The target is a Rieske domain-containing protein, or possibly one domain of it, from an unclassified Mycobacterium. Its binding site spans strands and neighboring loops, and the binder is a 70-residue helical miniprotein. All structures and outcomes here are computed, not measured.

Target: MTAADAGRWQAVLGDATALPAEGQSCVYEADGRRIAVFNVGGELHAIDDTCTHRPASLSEDGELDDGVLVCGWHGSMFELATGKNVGPPACDALRTYDLEIDDSVLAVERG

Starting binder: SIKIMSEEDAEEFKEEIKEIGFEEFLKKFEERLKEWKEYAKKNMGKKTLERFNAYVNAEIKILDELKAQN

Folding the sequences together gives this model.
């Protein structure tokens, strides 16, 4: 944990062995947030698991296609890599996180 | 085969629009619609684009219904 992180949300998600394998995702609850981690082509993407429109789980109730995450409730869409909202009815982006990985996984909210 | 909102989800969406205010919701939706459509055409594959269009069309239909209630 660095001094630069004092103003950013961060939390330990868990043991690095619990990270998802390629083509899979996992959900973590840490310090009041639900965070989904997707493994796509060997790259890990960490985002809020909760749709910004309504409290749907994007990993459990959504689908991922061509890097676009589709919420299963009302069809809000987000670009996985950036959290950018790319389809209604949501209008706000998902928070995204950088992961620092050694024996454990630290999530640091991306600015 | 394209998933769209259930009847229950559609009714929840209508209630949300009424709570926010129809005019405010419509303004935000219309401001973003061109941007969403342009992104979708440029960046989405066929399956995802079909879902995008289906959801957008369902949402427009709901907005049209609420407009008629004025």
């Amino acid at each position: 944990m660095t001094a630069a992180d004092a103003g950013r949300w961060q939390a330990v998600l868990g043991d690095a062995t619990a990270l998802p394998a390629e083509g899979q995702s996992c959900v973590y609850e840490a310090d009041g947030r639900r965070i989904a981690v997707f493994n796509v082509g060997g790259e890990l993407h960490a985002i809020d698991d909760t749709c910004t429109h309504r409290p749907a789980s994007l990993s459990e109730d959504g689908e991922l296609d061509d890097g676009v995450l589709v919420c299963g409730w009302h069809g809000s869409m987000f670009e996985l890599a950036t959290g950018k909202n790319v389809g209604p009815p949501a209008c706000d982006a998902l928070r995204t996180y950088d992961l620092e990985i050694d024996d454990s996984v630290l999530a640091v909210e991306r600015g | 085969s394209i998933k769209i909102m259930s009847e229950e989800d559609a009714e929840e969406f209508k209630e949300e629009i009424k709570e926010i205010g129809f005019e405010e919701f419509l303004k935000k939706f219309e401001e973003r619609l061109k941007e969403w459509k342009e992104y979708a055409k440029k960046n989405m594959g066929k399956k995802t684009l079909e879902r995008f269009n289906a959801y957008v069309n369902a949402e427009i239909k709901i907005l049209d219904e609420l407009k008629a209630q004025n």

## Arg51→Gln

What does Arg51→Gln, in the binder's third helix, do to target engagement? It is predicted to strengthen it, so the edit stays. Arginine forms a salt bridge with target Glu63, whereas glutamine rests against target Met77. A neutral side chain may suit this partly nonpolar spot, even though binder Met5 loses contact with target His74.

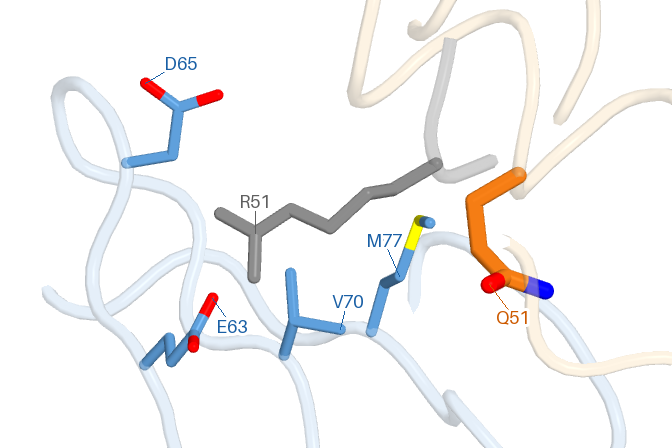
Arg51→Gln near target Glu63, Asp65, Val70 and Met77, with the old side chain gray, the new one orange and target residues blue. Throughout, dashed lines are the polar contacts of just the one model drawn; the text counts only contacts that most of the models share.

## Gln51→Val

Is binding lost with Gln51→Val at the same position? Yes, predicted binding declines, and glutamine remains. Both residues touch target Met77, so the contacts leave the difference unexplained. Valine's short, branched side chain may fit a helix less comfortably.

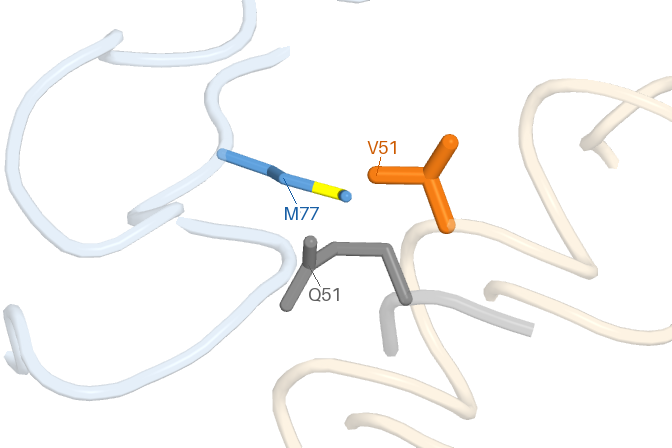
Gln51→Val beside target Met77.

## Lys3→Gln

Imagine the best design so far with Lys3→Gln in its opening loop. How does affinity compare? Predicted affinity is roughly unchanged, and lysine stays. Glutamine gives up lysine's packing against target Gly72 and His74 and only grazes Glu63. Binder Met5 and Asp9 gain contacts with His74, perhaps compensating.

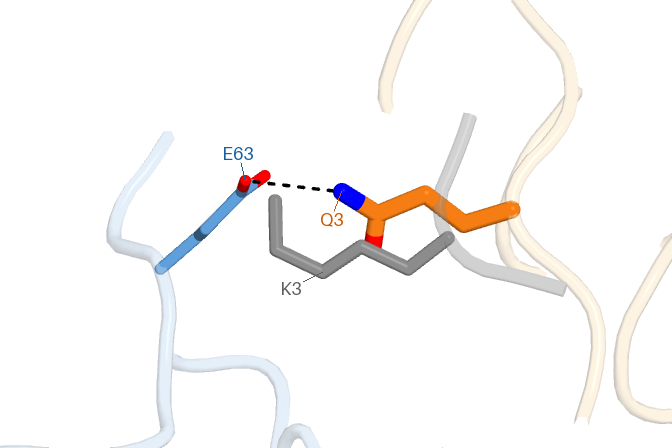
Lys3→Gln near target Glu63, with the old binder laid onto the new pose.

## Tyr39→Leu

Does Tyr39→Leu, in the second helix, raise, lower or preserve binding? It lowers predicted binding sharply and is dropped. Tyrosine hydrogen-bonds to target Glu79 and packs against it and Val86. With leucine, which has neither ring nor hydroxyl, the binder cannot be placed reliably.

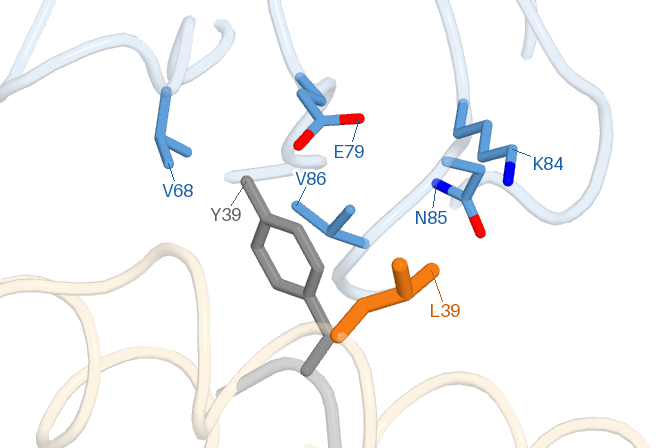
Tyr39→Leu near target Val68, Glu79, Lys84, Asn85 and Val86.

## Asp9→Tyr

Does Asp9→Tyr, in the first helix, at least match the best design so far? No, its predicted binding falls far short, so aspartate stays. Aspartate only brushes target His74, while tyrosine hydrogen-bonds to that residue's backbone and packs against Pro89. Other contacts form nearby, but binder Gln51 leaves target Met77, suggesting that local gains come with an unfavorable shift.

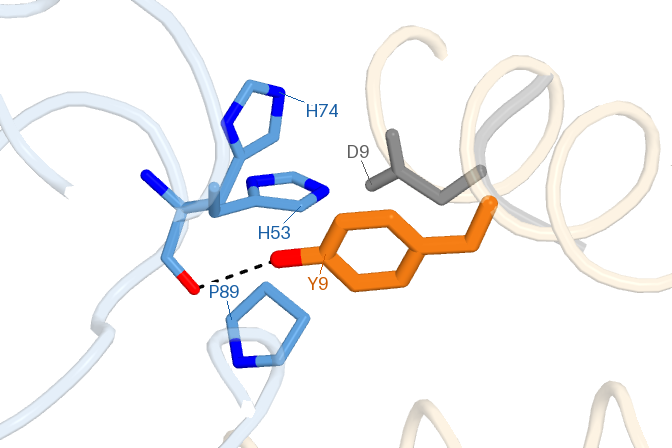
Asp9→Tyr near target His53, His74 and Pro89.

## Tyr39→Lys

What follows from Tyr39→Lys in the second helix? Engagement is predicted to be much weaker, and tyrosine is retained. Lysine could in principle pair with target Glu79, yet no dependable pose emerges. Charge apparently cannot replace tyrosine's hydrogen bond and its packing against Val86.

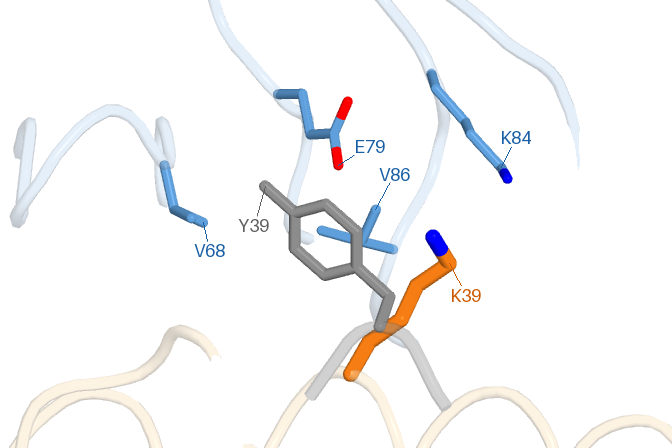
Tyr39→Lys near target Val68, Glu79, Lys84 and Val86.

## Asp9→Asn

Is binding lost with Asp9→Asn in the first helix? Yes, the prediction is weaker, so the edit is discarded. Asparagine lightly touches target His53 and Pro89 instead of His74. As with tyrosine here, binder Gln51 loses target Met77. Both replacements remove a negative charge, which may help position the binder.

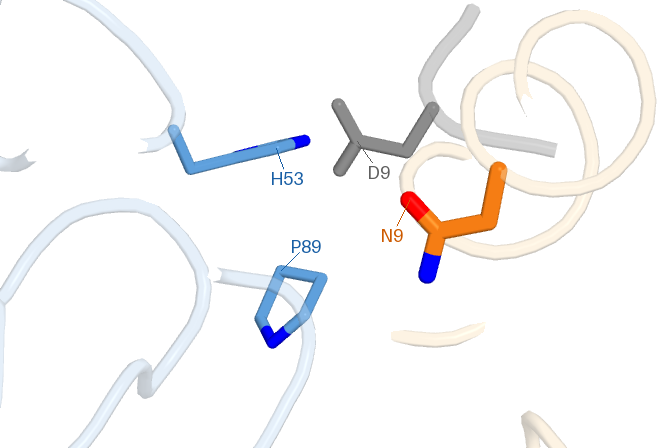
Asp9→Asn near target His53 and Pro89, with the old binder laid onto the new pose.

## Glu59→Lys

Suppose the only change is Glu59→Lys, in the third helix. How does affinity compare? It is predicted to be similar, and glutamate stays. Lysine keeps glutamate's contact with target Pro88, adds Pro89 and hydrogen-bonds to the His74 backbone. The extra contacts bring no clear benefit, but either charge seems acceptable.

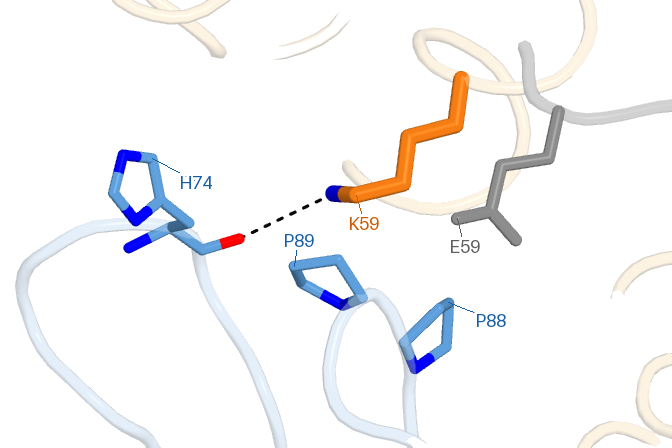
Glu59→Lys near target His74, Pro88 and Pro89.

## Arg32→Ala

Consider Arg32→Ala in the second helix. Which way does binding move? Predicted binding drops steeply, so arginine is kept. It packs against target Cys91, while alanine makes no lasting contact. Binder Trp36 also loses its hydrogen bond to target Asn85, suggesting that arginine supports this neighbor one turn away.

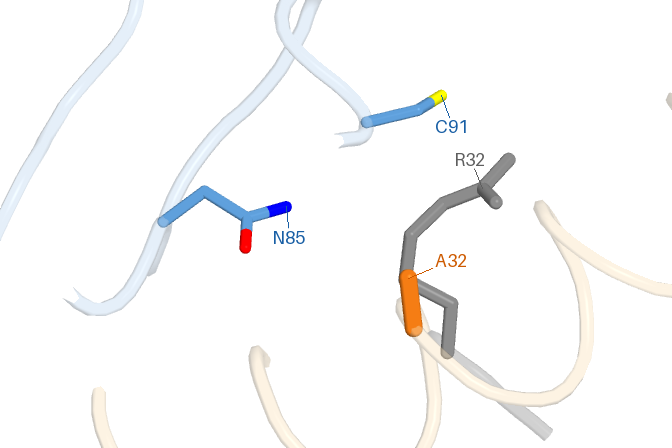
Arg32→Ala near target Asn85 and Cys91.

## Ile20→Val

Does Ile20→Val, in the first helix, hold its own against the best design so far? Yes, it surpasses it in predicted binding and is carried forward. Neither residue contacts the target steadily, so the interface offers no explanation. Removing one carbon might adjust the binder's internal packing.

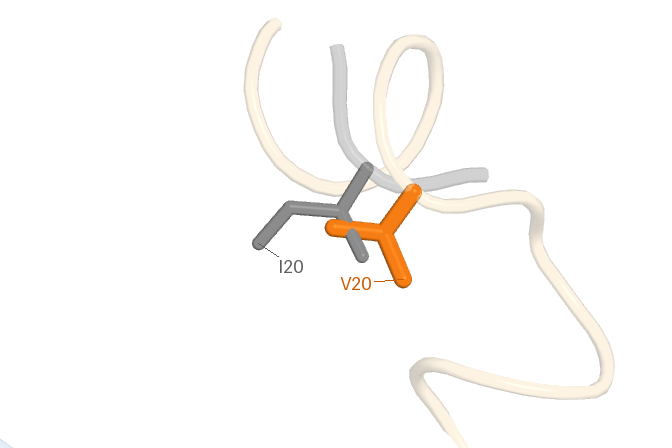
Ile20→Val, with no target residue close enough to be drawn.

## Tyr39→Lys with Val20

With Val20 in place, what does Tyr39→Lys do in the second helix? Predicted engagement is again much weaker, and the edit is dropped. Tyrosine now packs against target Val68 as well as Glu79 and Val86, retaining its hydrogen bond. Lysine again yields no trustworthy pose, so the preference holds in both backgrounds.

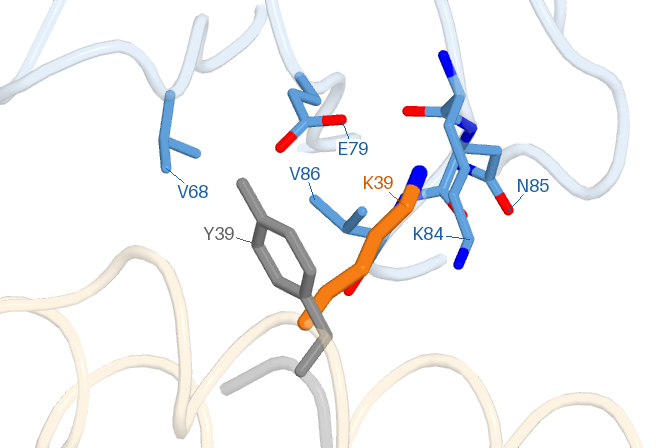
Tyr39→Lys near target Val68, Glu79, Lys84, Asn85 and Val86, with the variant laid onto the earlier design's pose.

## Trp36→Val, Tyr39→Arg and Asn43→Trp

Is binding lost with Trp36→Val, Tyr39→Arg and Asn43→Trp, all in the second helix? Yes, predicted binding falls heavily, and none is kept. Trp36 hydrogen-bonds to target Asn85 and covers Asn85 through Pro88, Tyr39 holds target Glu79, and Asn43 grazes target Val68. The variant has no reliable placement. Losing both existing aromatic residues is a plausible cause, but the edits cannot be judged separately.

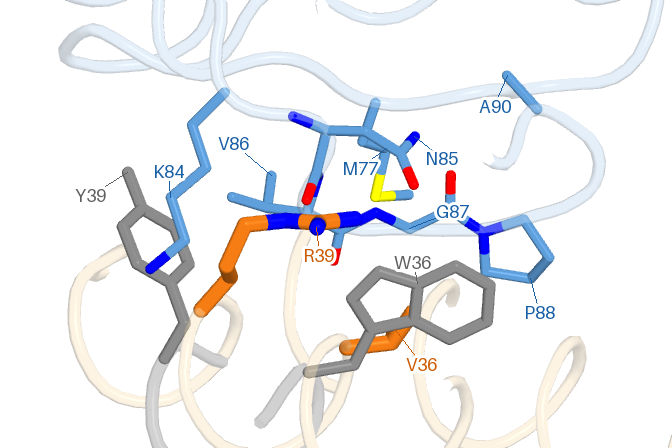
Trp36→Val and Tyr39→Arg near target Met77, Lys84 through Pro88 and Ala90, with the variant laid onto the earlier design's pose.

## Glu59→Asn

Picture the best design so far with Glu59→Asn in the third helix. How does affinity compare? Predicted affinity is far lower, so glutamate remains. Asparagine packs against target Pro88 and Pro89, which glutamate now only skims. However, binder Thr48 loses target Asp65 and Met77, and binder Lys3 loses target His74. Since lysine was tolerated earlier, length or helix preference may matter more than the sign of the charge.

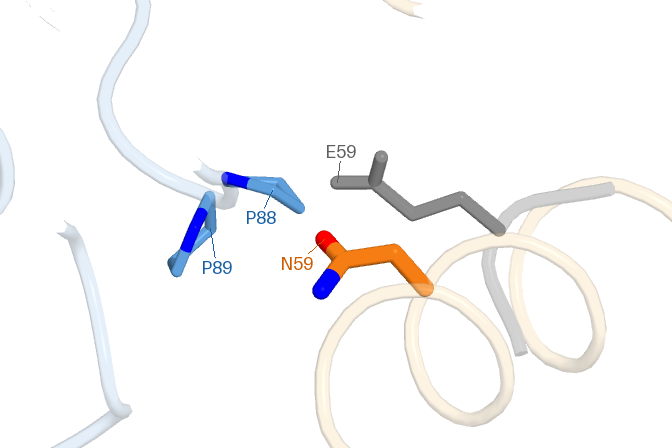
Glu59→Asn beside target Pro88 and Pro89.

## Glu12→Asp, Met44→Asn and Phe52→Lys

Do Glu12→Asp in the first helix, Met44→Asn in a loop and Phe52→Lys in the third helix together raise, lower or preserve binding? They lower predicted binding greatly and are discarded. Glu12 forms a salt bridge with target Arg54, Met44 touches target Met77, and Phe52 covers target Met77, Gly87 and Pro88. No convincing pose survives. Polar replacements probably suit that nonpolar patch poorly, though no single edit can be blamed.

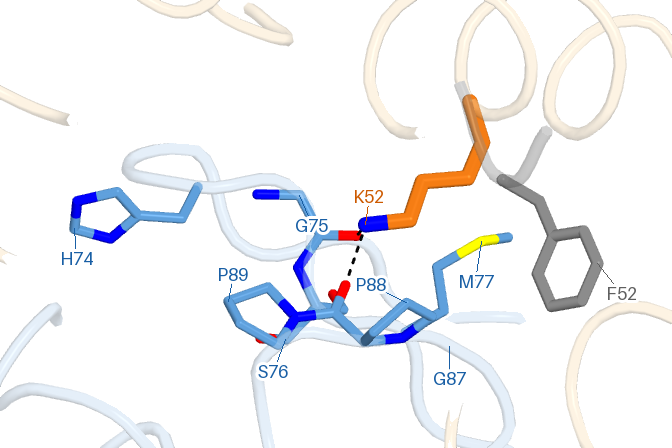
Phe52→Lys near target His74 through Met77 and Gly87 through Pro89.

## Glu30→Leu, Tyr55→Trp and Asn70→Gln

Can a design with Glu30→Leu in the second helix, Tyr55→Trp in the third and Asn70→Gln at the tail match the best design so far? Yes, it exceeds it in predicted binding, and all three are carried forward. Positions 30 and 70 make no steady target contact before or after. Tryptophan keeps tyrosine's packing against target Pro88 and Pro89 and adds His74, although binder Asp9 loses a salt bridge with target Arg54. The broader ring may help, but its contribution is not isolated.

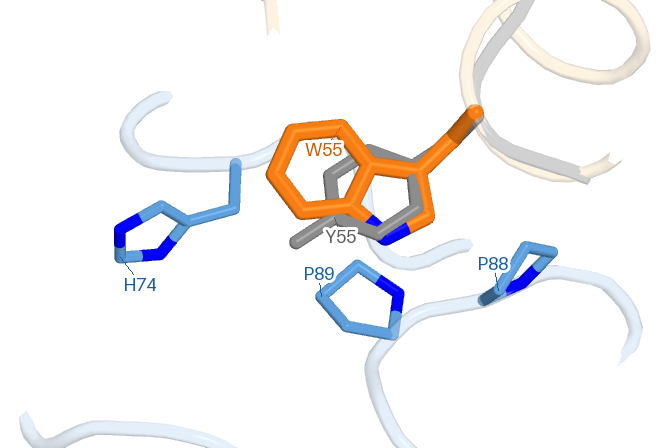
Tyr55→Trp near target His74, Pro88 and Pro89.

## Lys3→Tyr

What does Lys3→Tyr, in the opening loop, mean for engagement? The prediction is about the same, and lysine stays. Tyrosine extends lysine's contacts with target Gly72 and His74 to Trp73 and Gly75. Together with the glutamine result, this suggests a permissive position.

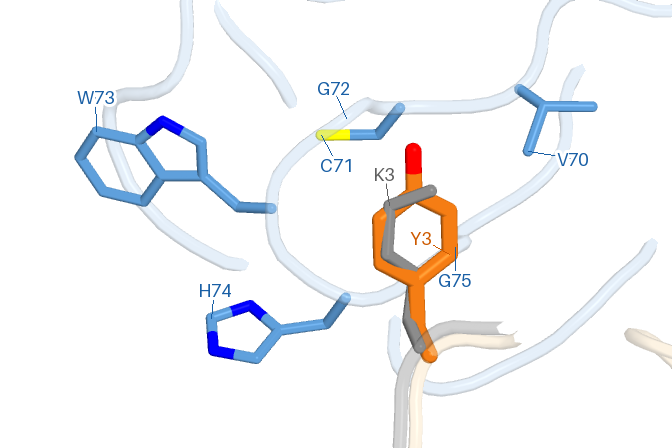
Lys3→Tyr beside target Val70 through Gly75.

## Tyr39→Glu

Is binding lost with Tyr39→Glu in the second helix? Yes, predicted binding declines, and tyrosine remains. Glutamate keeps contact with target Val86 and forms a salt bridge with Lys84, but loses Val68 and puts a like charge beside Glu79, where tyrosine made a hydrogen bond. The salt bridge may explain why it fares less badly than leucine or lysine did.

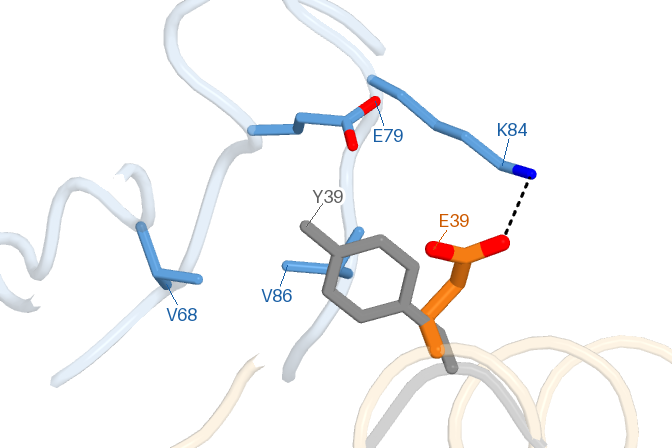
Tyr39→Glu near target Val68, Glu79, Lys84 and Val86.

## What the target wants

The best design overall carries Ile20→Val, Glu30→Leu, Arg51→Gln, Tyr55→Trp and Asn70→Gln. Its interface is confidently modelled, and it is predicted to bind far better than the start.

Final binder: SIKIMSEEDAEEFKEEIKEVGFEEFLKKFLERLKEWKEYAKKNMGKKTLEQFNAWVNAEIKILDELKAQQ

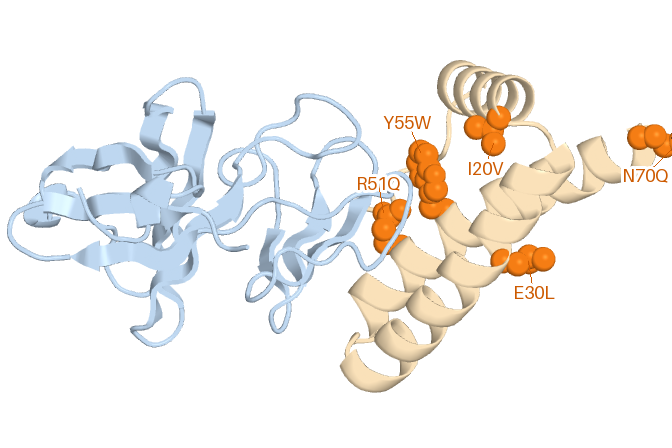
The final complex, with the target pale blue, the binder pale orange and side chains that differ from the start as orange spheres.

The predictions favor an aromatic center: binder Trp36, Phe52 and Trp55 gather around target Pro88, joined by Val56, while binder Met44 and Phe52 cover target Met77. This rests on contacts and combined edits. The clearest single preference is binder Tyr39, which pairs ring packing against target Val68 and Val86 with a hydrogen bond to Glu79.

Around that center, the predictions favor binder Arg32 against target Cys91, Gln51 against target Met77, Asp9 near target His74, a long charged residue at 59 and valine at 20. Binder Glu12, Lys47 and Thr48 add polar links to target Arg54, Glu63 and Asp65, respectively, while position 3 accepts varied side chains. The predictions argue against replacing Tyr39, truncating Arg32, putting tyrosine or asparagine at 9 or asparagine at 59, and chasing local contacts at the expense of those on target Met77.